# Mutating an antibody Fv against a Burkholderiales tetratricopeptide repeat protein

Target sequence, possibly one domain of the protein: MPTHWPAAQAGDHAGALRDAEALTRAHPTRSAGDWFNLGFLLEAAGRLADAEPAFRRALELDPKLDRAWYGLGLTLIRLHRFDDAVVALRRNTELQPMSPYGWYQLARVHMDRHEPDETLRIIRHLKGFEPKVAAQLERETGLQA

Starting Fv: VH: EVQLVESGGGLVQPGGSLRLSCAASGFTLSSYWMSWVRQAPGKGLEWVSVIKTDGSTSYADSVKGRFTISRHNSKNTLYLQMNSLRAEDTAVYYCARQKPADSVWGQGTTVTVSS VL: DIVMTQSPSFLSASVGDRVTITCRASQGVYEMLAWYQQKPGKAPKLLIYAADILESGVPSRFSGSGSGTEFTLTISSLQPEDFATYYCQQPADSSSYTFGQGTKLEIK

Structure prediction before any mutation:
């Protein structure tokens, strides 16, 4: 789990999860947002193996849904599938280039992959528009960009 | 210094058209997502439109088909073309730079749609 | 669209009070939540983004917390200049950036 951004709270999701499962079962092609919401609730409940296909169904319906690429990336990190997480998070950063969230997670995943030069590149990039996030990454990784 | 300055507001009759401008200084406008946000008298903030770095756009349902967001990169200026104006479009219109929250705002320009 | 619901819509408080405003999202937004302050006749001012990061120049009495669907803005000791309307906004859905309905904070 990323140390800066806390995990979603468990425990207040049970009814919402049942409703999201029912909605996507009843209307499986209606909305990418419905599948995203199911993926989010599944990931928050720790049902990672179920969350991944829900996020991927959202992305089949809307490949430009940047929050689903982000959620998929987080799920893949928790599954320790770092190569796949980099792919998802890169898609998020392409769709949201001035957002710190995808860049932060991508920088952390590159550390998990033992690629500190990639993390340094991202920290340098963030210094131009998110200096507090860049500084946080320097503290967390021990790198100096 | 980073600044956004809106202009082009005024009084217009229902069904009319108006183009708002937002001049950016201190940064390259095309390097950021840029948005229009409006506020009707005594009401809350309502997002109107965004233009992304790749040139793609999105609109609130209330303005879709009537409003067009655009930019002119060499002039460093954002535009909102408003057609088929209605009384409910009466508001102060702000432009904002996203990061990914709206971190820089203009002062606003007032649009009044009235007979 | 992700519906953002603020609570309370209206709050009366005294200088020195601790004030808490909440914002709930109808779908998950992770940490992608911003807070704005707006004084009458002025443009909104960004206070907090990414749920808990203070924008430059914002006093440390402001703090944000939360993730997922539930978020809180806290003012630890209310000052006279803090009487304003506060809005939350989700920038998580890049096709529709919705604001909460606002919380008007007035002097008691």
């Amino acid at each position: 789990m990323p140390t800066h951004w806390p995990a979603a709270q468990a425990g207040d999701h049970a009814g919402a999860l049942r409703d999201a499962e029912a909605l996507t079962r009843a209307h499986p092609t209606r909305s990418a947002g419905d599948w995203f919401n199911l993926g989010f609730l599944l990931e928050a409940a720790g049902r990672l193996a179920d969350a991944e296909p829900a996020f991927r169904r959202a992305l089949e319906l809307d490949p430009k849904l940047d929050r689903a690429w982000y959620g998929l990336g987080l799920t893949l990190i928790r599954l320790h599938r770092f190569d796949d997480a980099v792919v998802a998070l890169r898609r998020n950063t392409e769709l949201q280039p001035m957002s710190p969230y995808g860049w932060y997670q991508l920088a952390r995943v590159h550390m998990d992959r033992h690629e500190p030069d990639e993390t340094l590149r991202i920290i340098r990039h963030l210094k131009g528009f998110e200096p507090k996030v860049a500084a946080q990454l320097e503290r967390e990784t021990g790198l100096q960009a | 210094e980073v600044q956004l300055v809106e202009s082009g507001g005024g009084l217009v009759q229902p069904g009319g058209s108006l183009r708002l401008s937002c001049a950016a200084s201190g940064f390259t406008l095309s390097s950021y997502w840029m948005s229009w946000v409006r506020q009707a008298p005594g009401k809350g903030l309502e997002w109107v439109s965004v233009i992304k770095t790749d040139g793609s756009t999105s609109y609130a349902d209330s303005v879709k088909g009537r409003f067009t967001i655009s930019r002119h990169n060499s002039k460093n200026t954002l535009y909102l073309q408003m057609n088929s104006l209605r009384a409910e479009d009466t508001a102060v219109y702000y432009c904002a730079r996203q990061k990914p929250a709206d971190s820089v705002w203009g002062q606003g320009t007032t649009v009044t749609v009235s007979s | 669209d992700i519906v953002m619901t603020q609570s309370p819509s209206f709050l009366s408080a005294s200088v020195g009070d601790r004030v808490t405003i909440t914002c709930r999202a109808s779908q998950g937004v992770y940490e992608m939540l911003a807070w704005y302050q707006q004084k009458p006749g002025k443009a909104p001012k960004l206070l907090i983004y990414a749920a808990d990061i203070l924008e430059s120049g914002v006093p440390s009495r402001f703090s944000g917390s939360g993730s997922g669907t539930e978020f809180t803005l806290t003012i630890s000791s209310l000052q006279p200049e803090d009487f304003a309307t506060y809005y939350c906004q989700q920038p998580a859905d890049s096709s529709s950036y919705t604001f909460g309905q606002g919380t008007k904070l007035e002097i008691k």

Binder residues are marked HC (heavy chain) or LC (light chain), and numbering runs sequentially along each chain rather than by an antibody scheme. All structures and binding outcomes here are computed predictions, not measurements.

The site spans helices and loops. On the helices, LC Tyr30 lies against target Phe36, Phe40, Tyr70, Gly71 and Leu74, while LC Met32 meets target Tyr70 and Tyr101. LC Gln27 and LC Ser94 hydrogen-bond to target Arg67 and Asp66, respectively. HC Tyr32 and HC Trp33 cover the target loop from Leu95 to Met98, and HC Lys99 reaches the backbone of target Phe129.

## Round 1: LC p.Gly28Phe + LC p.Ala50Met

Mutant: LC p.Gly28Phe + LC p.Ala50Met; predicted classification: affinity-reducing.

In CDR-L1, glycine only grazes target Phe36, Asn37 and Phe40. Phenylalanine rests against all three and target Leu41, and its backbone hydrogen-bonds to target Arg67. In CDR-L2, methionine keeps target Tyr101 but gives up alanine's packing and backbone hydrogen bond with target Trp5. LC Glu31 also leaves that tryptophan, and LC Tyr49 loses its bond to target Glu130. Neither mutation can be blamed separately, and the parent stays.

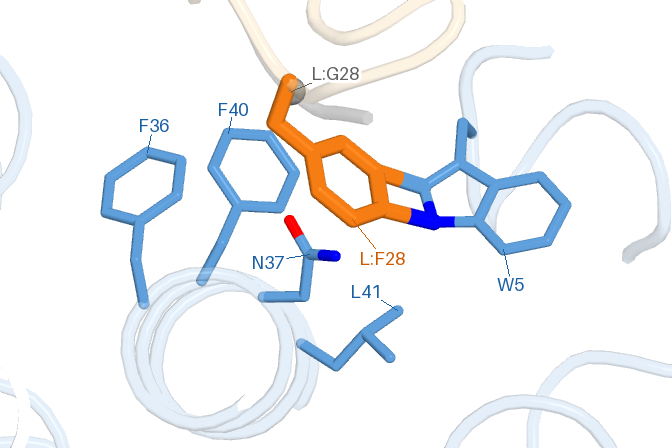
LC p.Gly28Phe, with the old side chain gray, the new one orange, and target Trp5, Phe36, Asn37, Phe40 and Leu41 blue. Here and below, any dashes link polar atoms that lie close in one sampled model; some don't hold up in repeat predictions, and the text doesn't count them.

## Round 2: HC p.Ala101Ser

With HC p.Ala101Ser, the modelled association with the target seems to improve.

This CDR-H3 alanine has no stable target contact. Serine adds a hydroxyl, a good partner for a carboxylate, and hydrogen-bonds to target Glu130, which plausibly explains the gain. LC Asp52 also gains a bond to target His4, while those from LC Tyr49 to target Glu130 and from the LC Ala50 backbone to target Trp5 disappear. The mutant becomes the parent.

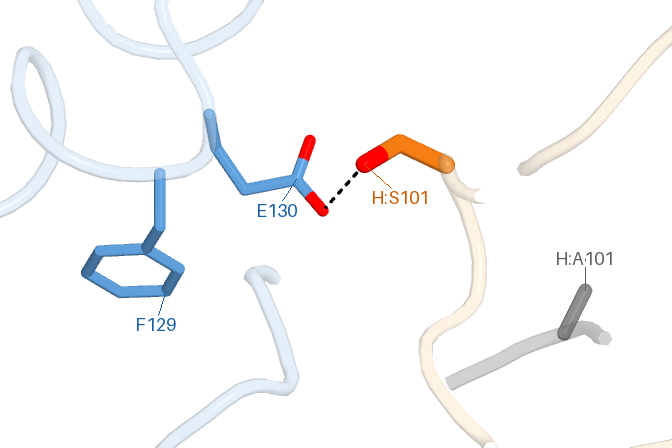
HC p.Ala101Ser beside target Phe129 and Glu130, with the old binder overlaid on the new pose.

## Round 3: LC p.Tyr97Trp

When LC p.Tyr97Trp is applied, predicted binding should persist about unchanged.

The CDR-L3 tyrosine only brushes target Gln96, and the larger indole finds no lasting partner. The bond from LC Asp52 to target His4 drops out at no evident cost. The parent is kept.

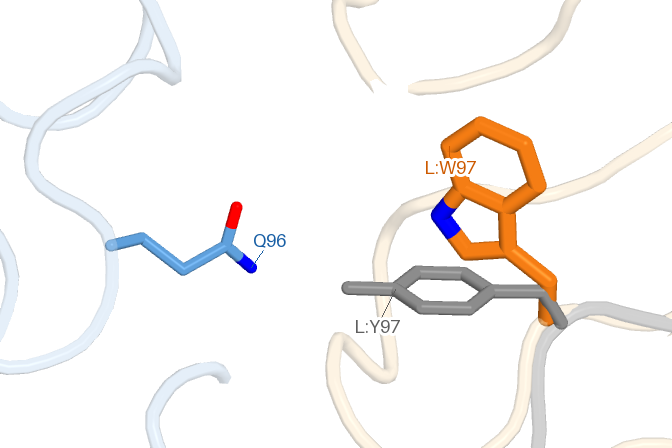
LC p.Tyr97Trp with target Gln96.

## Round 4: LC p.Pro91Asp

The LC p.Pro91Asp variant, built from the parent, is predicted to be the stronger binder.

Proline at this CDR-L3 position hardly reaches target Gln96. Aspartate sits against target Tyr101 and hydrogen-bonds to it. A carboxylate readily accepts a bond from a phenolic hydroxyl, so this pairing is the likely source of the improvement. The mutation is carried forward.

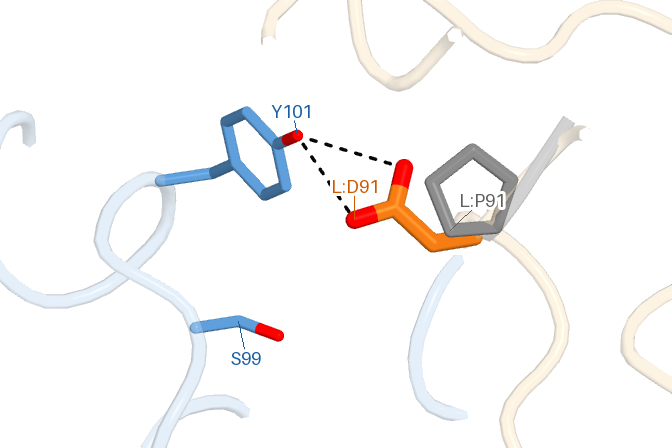
LC p.Pro91Asp with target Ser99 and Tyr101.

## Round 5: LC p.Gly28Leu

Computed affinity following LC p.Gly28Leu turns out far lower.

Leucine turns glycine's glancing approach into packing against target Phe36 and Phe40, so the contacts do not explain the drop. Both variants with a bulky residue here fare worse, suggesting that CDR-L1 may need glycine's small size or backbone freedom. The parent stands.

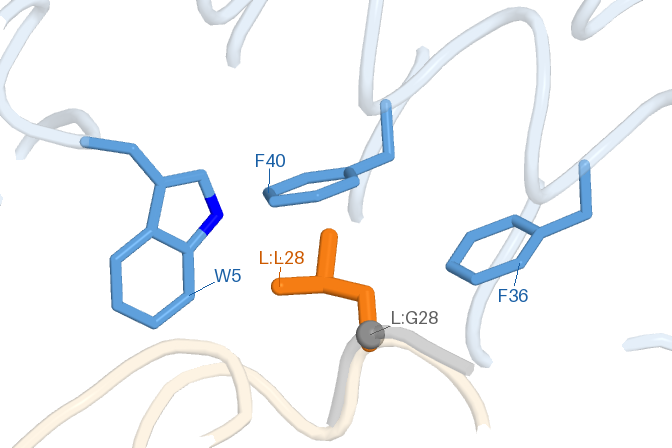
LC p.Gly28Leu with target Trp5, Phe36 and Phe40.

## Round 6: LC p.Glu31Leu

The LC p.Glu31Leu variant is expected to bind about as strongly as the parent.

In the parent, this CDR-L1 glutamate touches target Trp5 and Tyr101 and hydrogen-bonds to target Tyr70. Leucine retains only the tryptophan contact, which LC Ala50 now loses. A new bond from the LC Gly28 backbone to target Asn37 may compensate. The mutation is not kept.

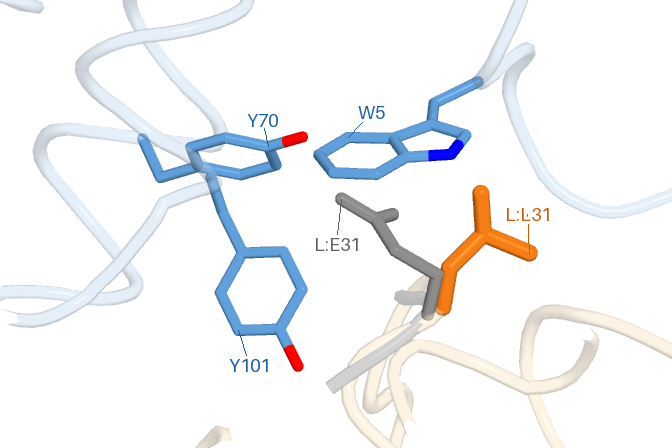
LC p.Glu31Leu with target Trp5, Tyr70 and Tyr101.

## Round 7: HC p.Gln98Leu + LC p.Tyr97Thr

Mutant: HC p.Gln98Leu + LC p.Tyr97Thr; predicted classification: affinity-enhancing.

The CDR-H3 position makes no steady target contact before or after, and the CDR-L3 threonine lacks tyrosine's faint touch on target Gln96. The effect appears indirect, perhaps through a reshaped CDR-H3. HC Lys99 trades its bond to the target Phe129 backbone for bonds to target Gln96 and Ser99, and HC Pro100 moves from target Ser99 and Pro100 onto target Met98. Neither mutation is tested alone, and both enter the parent.

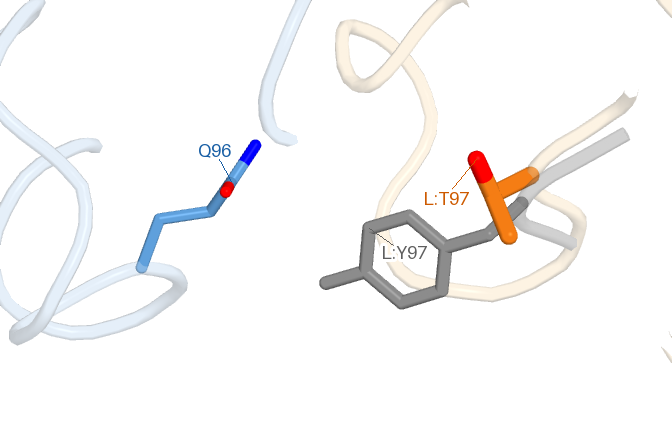
LC p.Tyr97Thr with target Gln96.

## Round 8: LC p.Glu31Tyr

With LC p.Glu31Tyr, the predicted association seems to deteriorate.

Tyrosine preserves glutamate's contacts with target Trp5, Tyr70 and Tyr101 and adds target Pro6. Across the interface, however, HC Lys99 leaves target Gln96 and Ser99 for the target Phe129 backbone, and HC Trp33 loses target Leu95. Since leucine is tolerated here, the ring's bulk is a likelier cause than the missing charge. The parent is unchanged.

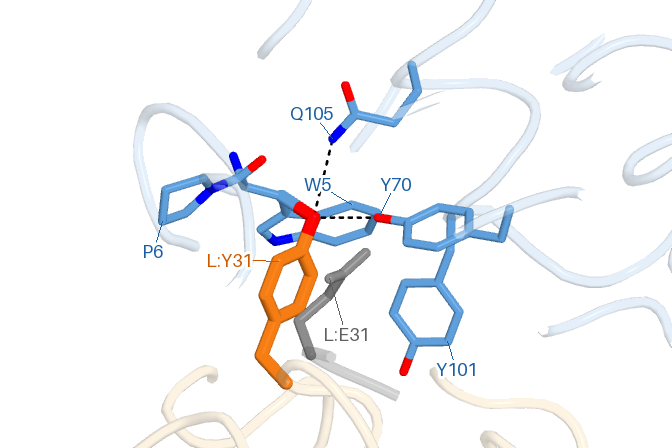
LC p.Glu31Tyr with target Trp5, Pro6, Tyr70, Tyr101 and Gln105.

## Round 9: LC p.Tyr30Asp

When LC p.Tyr30Asp is applied, binding is predicted to weaken sharply.

The CDR-L1 tyrosine covers a hydrophobic patch of target Phe36, Phe40, Tyr70 and Leu74. Aspartate keeps only target Tyr70 and puts a negative charge near target Glu43, so lost packing and repulsion probably both contribute. The pose shifts, and the heavy chain loses the same contacts as in round 8. The mutation is discarded.

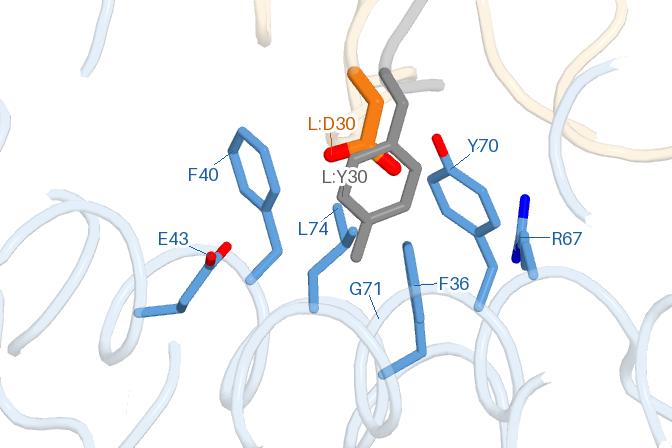
LC p.Tyr30Asp with target Phe36, Phe40, Glu43, Arg67, Tyr70, Gly71 and Leu74.

## Round 10: LC p.Leu33Met

Built from the parent, the LC p.Leu33Met variant is modelled as neither clearly stronger nor weaker.

Both hydrophobic side chains at this CDR-L1 position scarcely reach target Tyr101. The bond from LC Tyr49 to target Glu130, present again in the parent, is lost with little apparent effect. The parent stays.

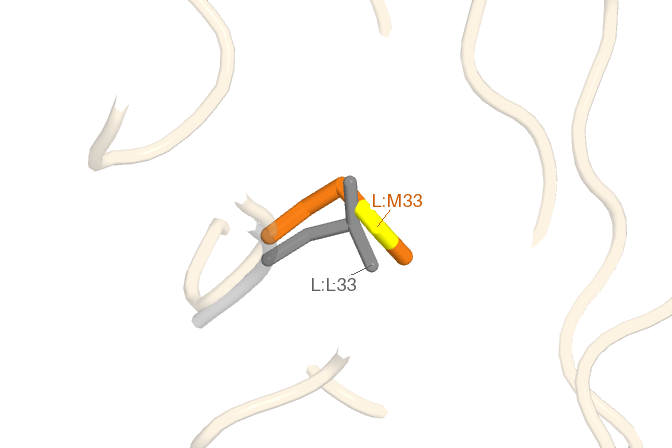
LC p.Leu33Met, with no target residue near enough to draw.

## Round 11: HC p.Pro100Trp

Predicted affinity following HC p.Pro100Trp turns out much lower.

The CDR-H3 proline fits against target Met98, Phe129 and Glu130. Tryptophan lies instead on target Ser99, Pro100 and Tyr101. Both neighbours lose hydrogen bonds: HC Lys99 to target Gln96 and Ser99, and the HC Ser101 backbone to target Glu130. The compact, rigid proline probably holds them in position, and it is retained.

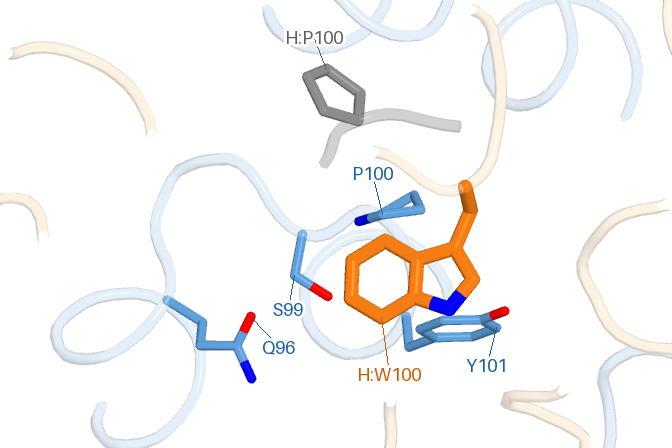
HC p.Pro100Trp with target Gln96, Ser99, Pro100 and Tyr101, the old binder overlaid on the new pose.

## Round 12: LC p.Ala92Ile

The LC p.Ala92Ile variant is predicted to bind about as strongly as the parent.

This CDR-L3 alanine skims target Asp66, Arg67 and Gln96. Isoleucine leans on the arginine, and its backbone hydrogen-bonds to the glutamine. HC Lys99 gains contact with target Met98, while LC Tyr49 loses its bond to target Glu130. The added contacts bring no clear benefit, so the parent is kept.

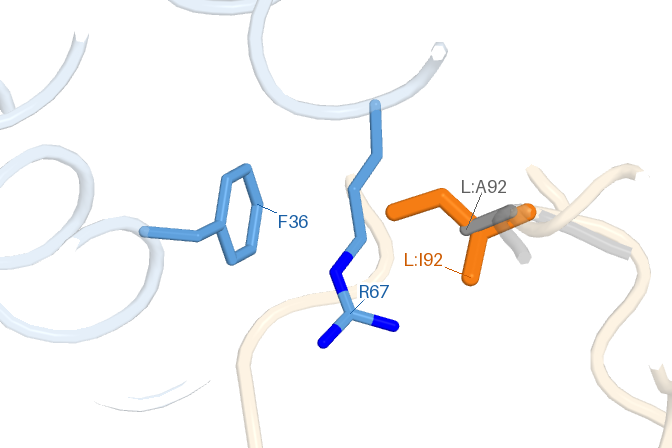
LC p.Ala92Ile with target Phe36 and Arg67.

## Round 13: LC p.Met32Phe + LC p.Asp91Ser

Mutant: LC p.Met32Phe + LC p.Asp91Ser; predicted classification: strongly affinity-reducing.

In CDR-L1, phenylalanine meets target Tyr70 and Tyr101 just as methionine does. Serine gives up aspartate's packing and hydrogen bond with target Tyr101, along with a backbone bond to target Gln96. HC Lys99 loses target Gln96 and Ser99, and HC Pro100 slides off target Met98. Removing the aspartate is a plausible cause given round 4, but the rigid phenyl ring may also matter. Neither mutation is kept.

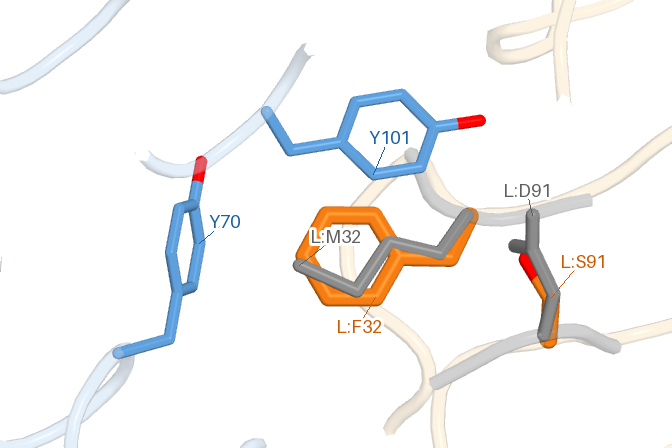
LC p.Met32Phe + LC p.Asp91Ser with target Tyr70 and Tyr101.

## Round 14: HC p.Ser31Asp

With HC p.Ser31Asp, the computed association seems to deteriorate.

Serine and aspartate at this CDR-H1 position both make only marginal contact with target Met98. The losses lie elsewhere: HC Pro100 leaves that methionine, and LC Asp91 loses its bond and packing with target Tyr101. The local contacts do not show how the effect spreads. The parent stands.

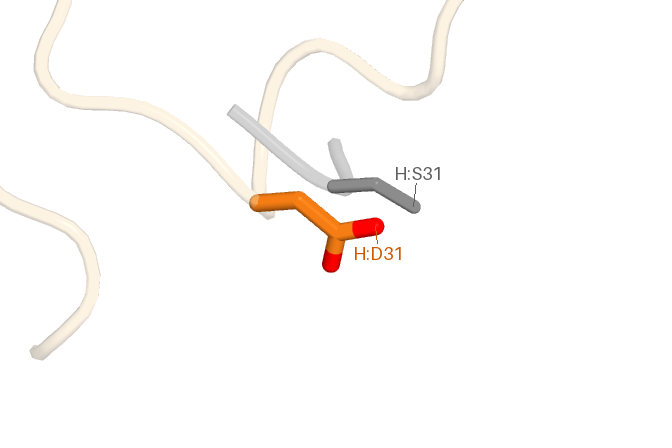
HC p.Ser31Asp, with no target residue close enough to show.

## The resulting design

The best design carries HC p.Gln98Leu + HC p.Ala101Ser + LC p.Pro91Asp + LC p.Tyr97Thr. It is predicted to bind far better than the starting Fv, and its interface is modelled with confidence.

Final Fv: VH: EVQLVESGGGLVQPGGSLRLSCAASGFTLSSYWMSWVRQAPGKGLEWVSVIKTDGSTSYADSVKGRFTISRHNSKNTLYLQMNSLRAEDTAVYYCARLKPSDSVWGQGTTVTVSS VL: DIVMTQSPSFLSASVGDRVTITCRASQGVYEMLAWYQQKPGKAPKLLIYAADILESGVPSRFSGSGSGTEFTLTISSLQPEDFATYYCQQDADSSSTTFGQGTKLEIK

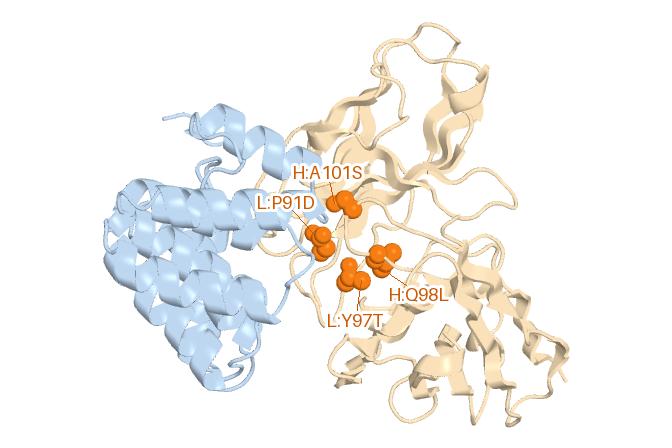
The whole final complex, with the target pale blue, the binder pale orange and the side chains that differ from the start as orange spheres.

## What this target wants from a binder

On the helices, the predictions favor aromatic LC Tyr30 over target Phe36, Phe40, Tyr70 and Leu74, and the carboxylate of LC Asp91 at target Tyr101, with LC Met32 alongside.

On the loops, they favor a hydrogen-bond donor, HC Lys99, at target Gln96 and Ser99, compact HC Pro100 against target Met98 and Phe129, and a small hydroxyl, HC Ser101, at target Glu130. HC Leu98 and LC Thr97, taken together, appear to support this arrangement indirectly. Every variant that loses those lysine bonds is predicted to bind more weakly.

The predictions argue against aspartate in place of LC Tyr30 or HC Ser31, bulk at LC Gly28, and large rings in place of LC Glu31 or HC Pro100. Extra packing alone is a poor guide, since several larger side chains add contacts without improving predicted binding.